Researcher: The target is a YgiT-type zinc finger protein from the Terrabacteria group.

Target sequence: MQRRNARQTMYDDCSFCGGRVQERLIPKVCWWGEQIVAIVDDVPTGVCDQCGEKYYKAQVLKEIEELLAQRDTRKTVCVPLAQYTPA

Starting antibody Fv, numbered sequentially along each chain: VH: EVQLQQSGPELVKPGASVKISCKASGYTFTSYPMNWVKQSPEKSLEWIGEMNTKSGQATYNQNFKAKATLTVDQSSSTAYMQLKSLTSEDSAVYYCARAVLVLLDRLHYLLDVWGTGTTVTVSS VL: DIQMTQSPASLSASVGATVTITCRTSENIYNQLAWYQQRQGKSPQLLVYAASNLADGVPSRFSGSGSGTQYSLKINSLQSEDVARYYCQHSDPYTFTFGGGTQLEIK

Modeller: All the structures and outcomes here are computed predictions, with no experimental measurement behind them.

Researcher: With H: and L: marking the binder's heavy and light chains, and target residues unprefixed, the first trial is H:L103->I with L:S91->N. What happens?

Modeller: Predicted binding is essentially unchanged, so the starting Fv remains the working design. Isoleucine keeps the leucine's packing against I64 and E65 and its backbone hydrogen bond to E65, but no longer reaches K28 or L61. L:N91 meets W32 as the serine does, through packing and a backbone hydrogen bond.

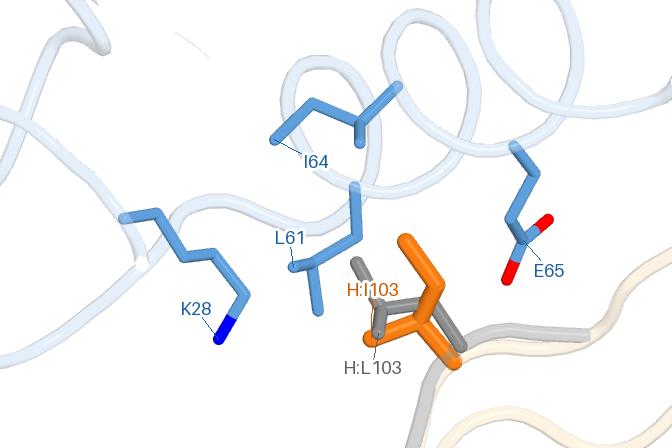
H:L103->I beside target K28, L61, I64 and E65, with the old side chain gray, the new one orange and target residues blue. Each close-up shows one of several predicted models, with close polar atoms joined by dashes; the text goes by what most predictions agree on, which may be fewer bonds.

Researcher: What about H:V102->P, H:L107->Y and H:Y109->Q together?

Modeller: That variant scores below the working design and is dropped. Beforehand, H:V102 only grazes E65, H:L107 rests against C30 and W32 while pairing its backbone with that of W31, and H:Y109 lies against W32 and hydrogen-bonds to the L68 backbone. The variant cannot be placed reliably, so its contacts are unknown. Three substitutions in CDR-H3 may disturb the loop's fit, but none can be singled out.

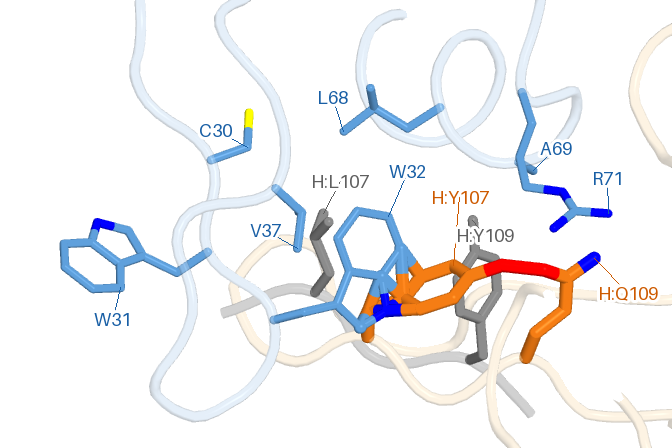
H:L107->Y and H:Y109->Q with target C30, W31, W32, V37, L68, A69 and R71.

Researcher: How does H:L103->F with L:S91->Q fare?

Modeller: It underperforms in silico, and neither substitution is kept. The leucine sits among K28, L61, I64 and E65, and the serine against W32. Both replacements are larger, so crowding is plausible, but there is no dependable model of the new complex to confirm it.

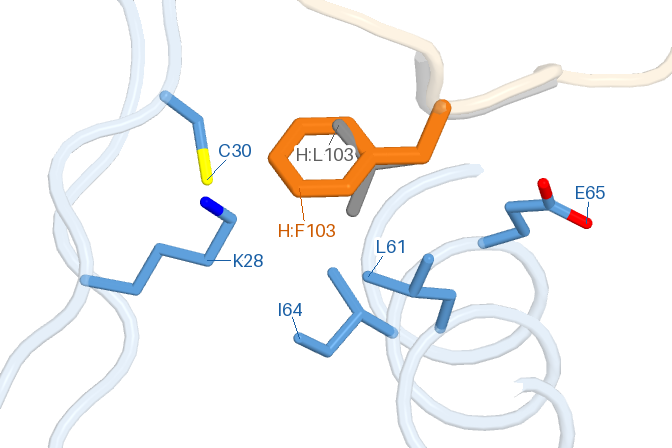
H:L103->F among target K28, C30, L61, I64 and E65.

Researcher: And L:Y30->N with L:Q32->N, both in CDR-L1?

Modeller: Predicted binding is improved, and this becomes the working design. L:N30 still touches G33 but gives up the tyrosine's packing and hydrogen bond with E34. L:N32 loses the glutamine's bond to the G33 backbone. Elsewhere, H:L101 gains contact with W32 and A69, and H:L107 with L68, while H:N52 loses its bond to D72 and L:S91 its hold on W32. Shorter side chains beside the target's G33 loop may let CDR-H3 settle more favorably.

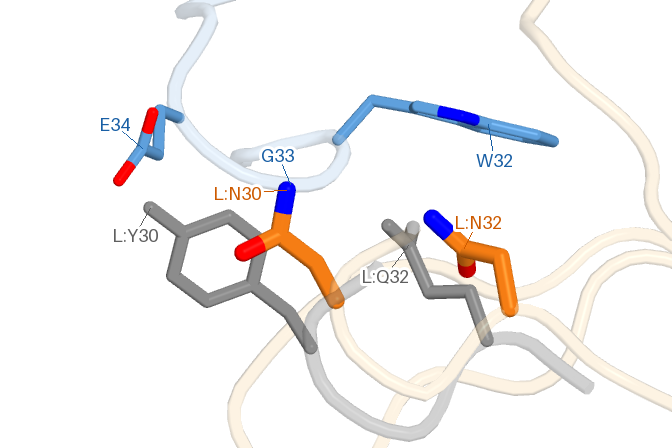
L:Y30->N and L:Q32->N near target W32, G33 and E34.

Researcher: What do H:S31->N and H:Y32->F do in CDR-H1?

Modeller: They score level with the working design and are not adopted. Either residue at H:31 only skims E66, A69 and Q70. Phenylalanine loses the tyrosine's packing against A69 and its backbone hydrogen bond to Q70, and H:L101 leaves W32, which suggests these contacts are dispensable here.

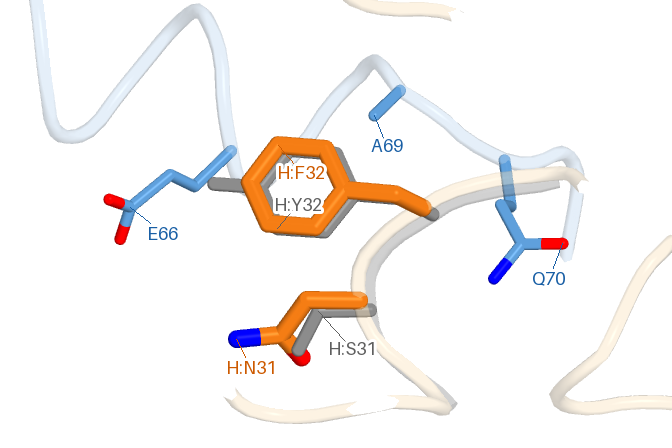
H:Y32->F and H:S31->N beside target E66, A69 and Q70.

Researcher: What comes of H:F29->S, H:T53->R and H:Y109->M?

Modeller: Predicted binding is about the same, so the working design stays. H:29 loses a faint touch on Q70. Arginine at H:53 bonds to Q70 through its backbone, where threonine uses its side chain. Methionine lies against W32 as the tyrosine does, so H:109 may need a hydrophobic surface more than a ring.

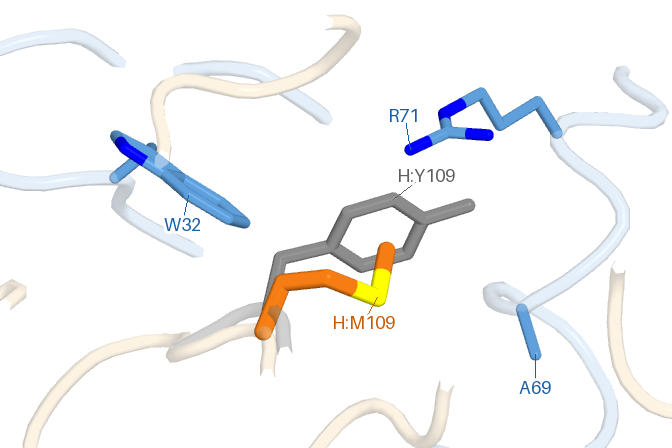
H:Y109->M with target W32, A69 and R71.

Researcher: How about H:V102->R with L:N32->I?

Modeller: The pair performs on a par with the working design in silico and is left out. Arginine turns a marginal contact with E65 into a salt bridge, and isoleucine presses against W32, which the asparagine hardly reaches. L:S91 regains its backbone bond to W32, while H:L101 loses that residue. The cost of stripping water from the charges may offset the salt bridge.

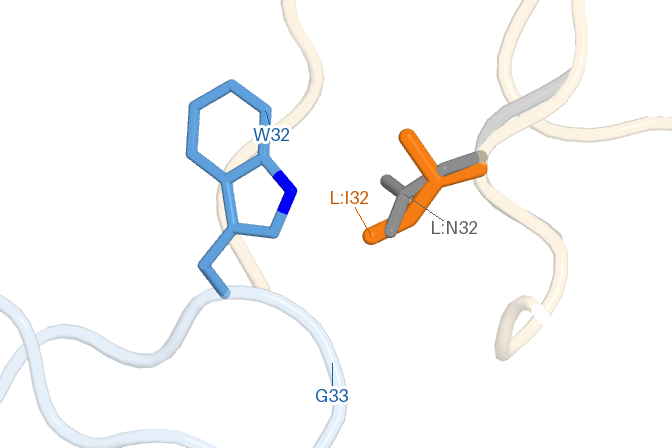
L:N32->I beside target W32 and G33.

Researcher: What is the result of H:T53->G with H:Y109->F?

Modeller: There is no appreciable change in predicted binding, and neither is carried forward. Glycine gives up the threonine's hydrogen bond to Q70, while phenylalanine preserves the packing against W32. New hydrogen bonds join H:N52 to D72 and L:N32 to W32, and H:L101 trades W32 and A69 for E65. The tyrosine hydroxyl appears unnecessary, as the methionine variant also suggests.

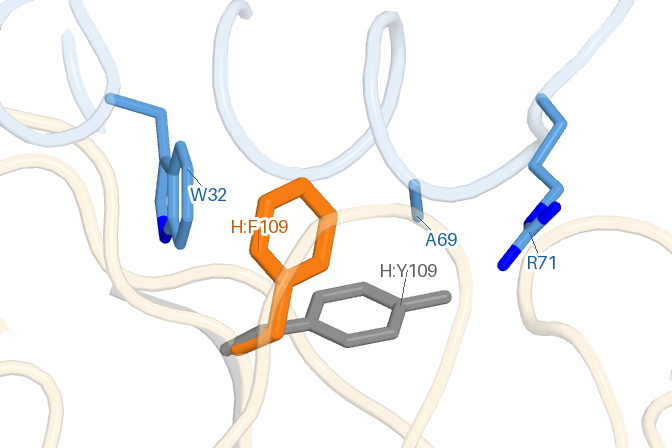
H:Y109->F with target W32, A69 and R71.

Researcher: And H:S31->Y together with L:F96->W?

Modeller: This outperforms the working design in silico and replaces it. Tyrosine, like serine, only brushes E66, A69 and Q70, and neither residue at L:96 contacts the target consistently. Elsewhere, H:N52 bonds to D72, L:N32 bonds to W32, and L:D92 packs against W32, which H:L101 leaves. Both hydrogen bonds also appear in the previous trial without a gain, so the contacts do not clearly explain this result.

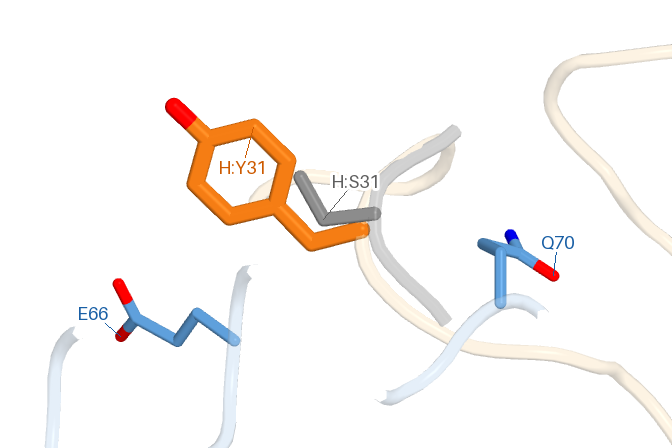
H:S31->Y near target E66 and Q70.

Researcher: What happens with H:T30->N and H:L107->E?

Modeller: Predicted binding is greatly reduced, and the pair is discarded. H:30 keeps its backbone bond to Q70. The leucine nestles against C30, W31 and L68. Glutamate retains C30, W31 and the backbone pairing, and adds a salt bridge to K28 and another bond to the W31 backbone, but loses L68. H:L101 also loses A69, while H:Y109 gains R71. The likeliest inference is that burying a charge in this hydrophobic patch costs more than the new polar contacts repay, though the glutamate is not tried alone.

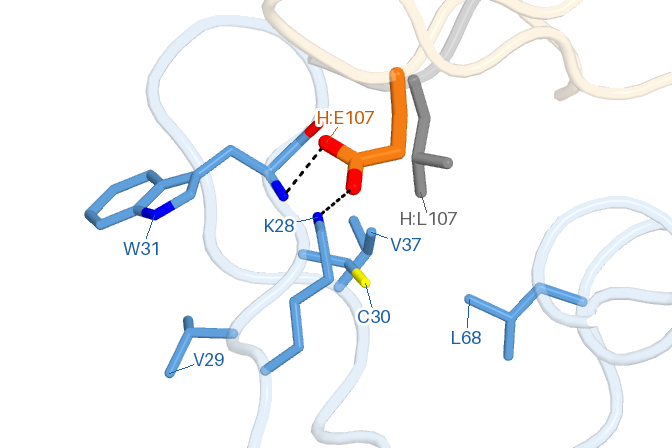
H:L107->E among target K28, V29, C30, W31, V37 and L68.

Researcher: How does H:N52->F with L:D92->N compare?

Modeller: It scores above the working design, and both substitutions are kept. Asparagine at H:52 touches Q70 and hydrogen-bonds to D72, whereas phenylalanine lies against R71 and D72. Its CDR-H2 neighbors engage too: H:T53 adds a backbone bond to Q70, H:K54 packs against Q70, and H:S55 bonds to D72, although H:Y32 loses its backbone bond to Q70. L:92 sheds its charge and stays on W32. A closer fit to this target loop may be responsible, but the two effects cannot be separated.

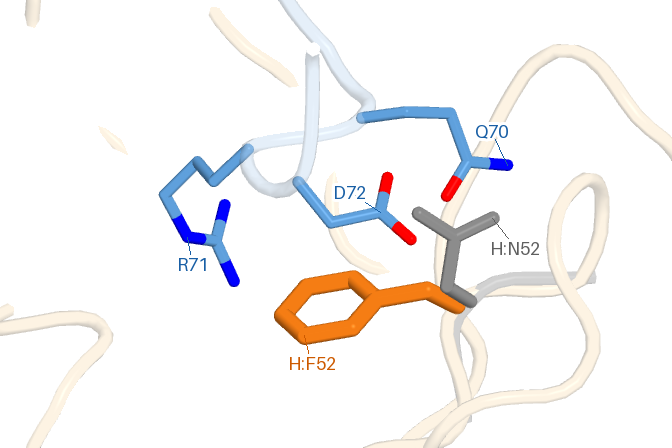
H:N52->F beside target Q70, R71 and D72.

Researcher: What about H:P33->E combined with H:L103->I?

Modeller: The variant scores far below the working design and is rejected. Proline sits against A69 and Q70, and leucine against K28, L61, I64 and E65; no trustworthy arrangement emerges for their replacements. Since the same isoleucine is tolerated in the first trial, albeit in another background, suspicion falls on placing a charged glutamate against the end of the target's helix.

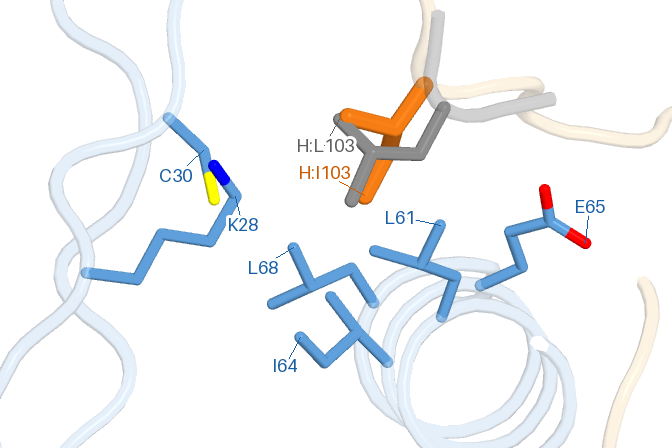
H:L103->I, laid onto the earlier design's pose, with target K28, C30, L61, I64, E65 and L68.

Researcher: What do H:Y31->W and L:P93->L give?

Modeller: They underperform badly in silico, so the working design stands. Tryptophan packs against E66, which the tyrosine only grazes. Leucine keeps the proline's contacts with W32 and R71, adding V37 and a backbone bond to R71. H:L107 gains W32, and H:Y32 swaps A69 packing for a backbone bond to Q70, but H:F52 and H:S55 both lose D72. That loss, or the loss of proline's rigidity in CDR-L3, may outweigh the added contacts.

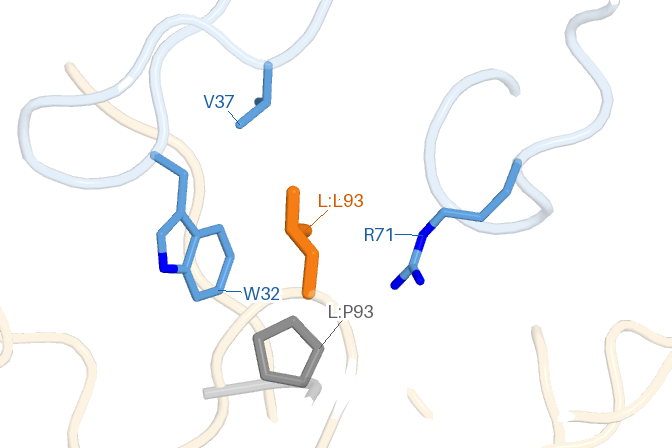
L:P93->L with target W32, V37 and R71.

Researcher: And H:T53->D with H:L103->N?

Modeller: Predicted binding is sharply reduced, and neither is retained. Threonine bonds to Q70 through both side chain and backbone, and leucine fills the site formed by K28, L61, I64 and E65. The variant's placement is too uncertain to assign contacts. Variants with arginine or glycine at H:53 are tolerated, so a polar asparagine in the leucine's site is a reasonable suspect, though an aspartate near D72 could also hurt.

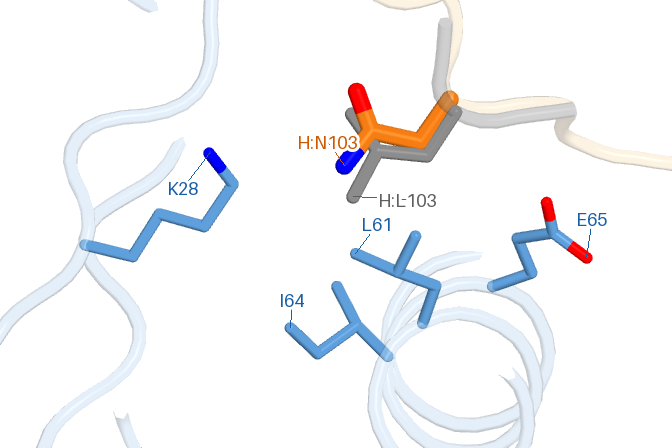
H:L103->N, laid onto the earlier design's pose, with target K28, L61, I64 and E65.

Researcher: How do H:L101->V, H:L104->G and L:S91->T fare?

Modeller: Together they score above the working design and are carried forward. Leucine at H:101 rests on L68, whereas the smaller valine meets E65, L68 and A69 along the helix. H:104 makes no lasting target contact before or after, and L:91 still only skims W32. A snugger valine is one explanation, but glycine may also help by relaxing the loop.

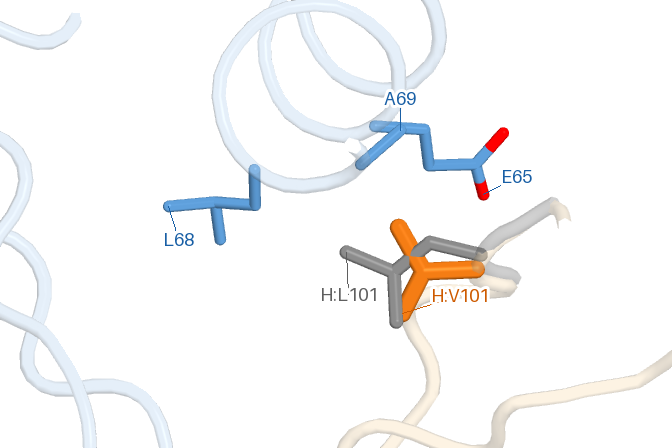
H:L101->V against target E65, L68 and A69.

Researcher: Which design is best overall?

Modeller: That last one, which scores far above the start, with moderate confidence in its predicted interface. It carries H:S31->Y, H:N52->F, H:L101->V, H:L104->G, L:Y30->N, L:Q32->N, L:S91->T, L:D92->N and L:F96->W.

Final design: VH: EVQLQQSGPELVKPGASVKISCKASGYTFTYYPMNWVKQSPEKSLEWIGEMFTKSGQATYNQNFKAKATLTVDQSSSTAYMQLKSLTSEDSAVYYCARAVVVLGDRLHYLLDVWGTGTTVTVSS VL: DIQMTQSPASLSASVGATVTITCRTSENINNNLAWYQQRQGKSPQLLVYAASNLADGVPSRFSGSGSGTQYSLKINSLQSEDVARYYCQHTNPYTWTFGGGTQLEIK

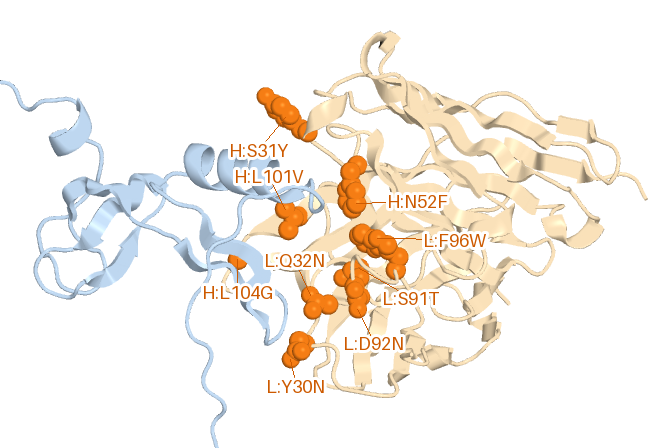
The whole final complex, with the target pale blue, the binder pale orange and side chains that differ from the start as orange spheres.

Researcher: What does this target want from a binder?

Modeller: The predictions favor an aliphatic core in CDR-H3: valine at H:101 against the helix, leucine at H:103 beside L61 and I64, and leucine at H:107 between C30 and L68, its backbone paired with W31. Around W32, they favor L:P93, small neutral residues at L:32 and L:92, and a hydrophobic side chain at H:109, where tyrosine, phenylalanine and methionine all appear acceptable. The stretch from A69 to D72 suits H:P33 and an aromatic H:F52, with hydrogen bonds from H:T30, H:T53 and H:S55 and a salt bridge from H:E50 to R71.

Because the substitutions come in groups, advice on single positions is inferred. The predictions argue against acidic residues at H:33 or H:107, polar or aromatic ones at H:103, and replacing L:P93. They give no reason to chase salt bridges or extra contacts at the expense of the hydrophobic core or the hold on D72.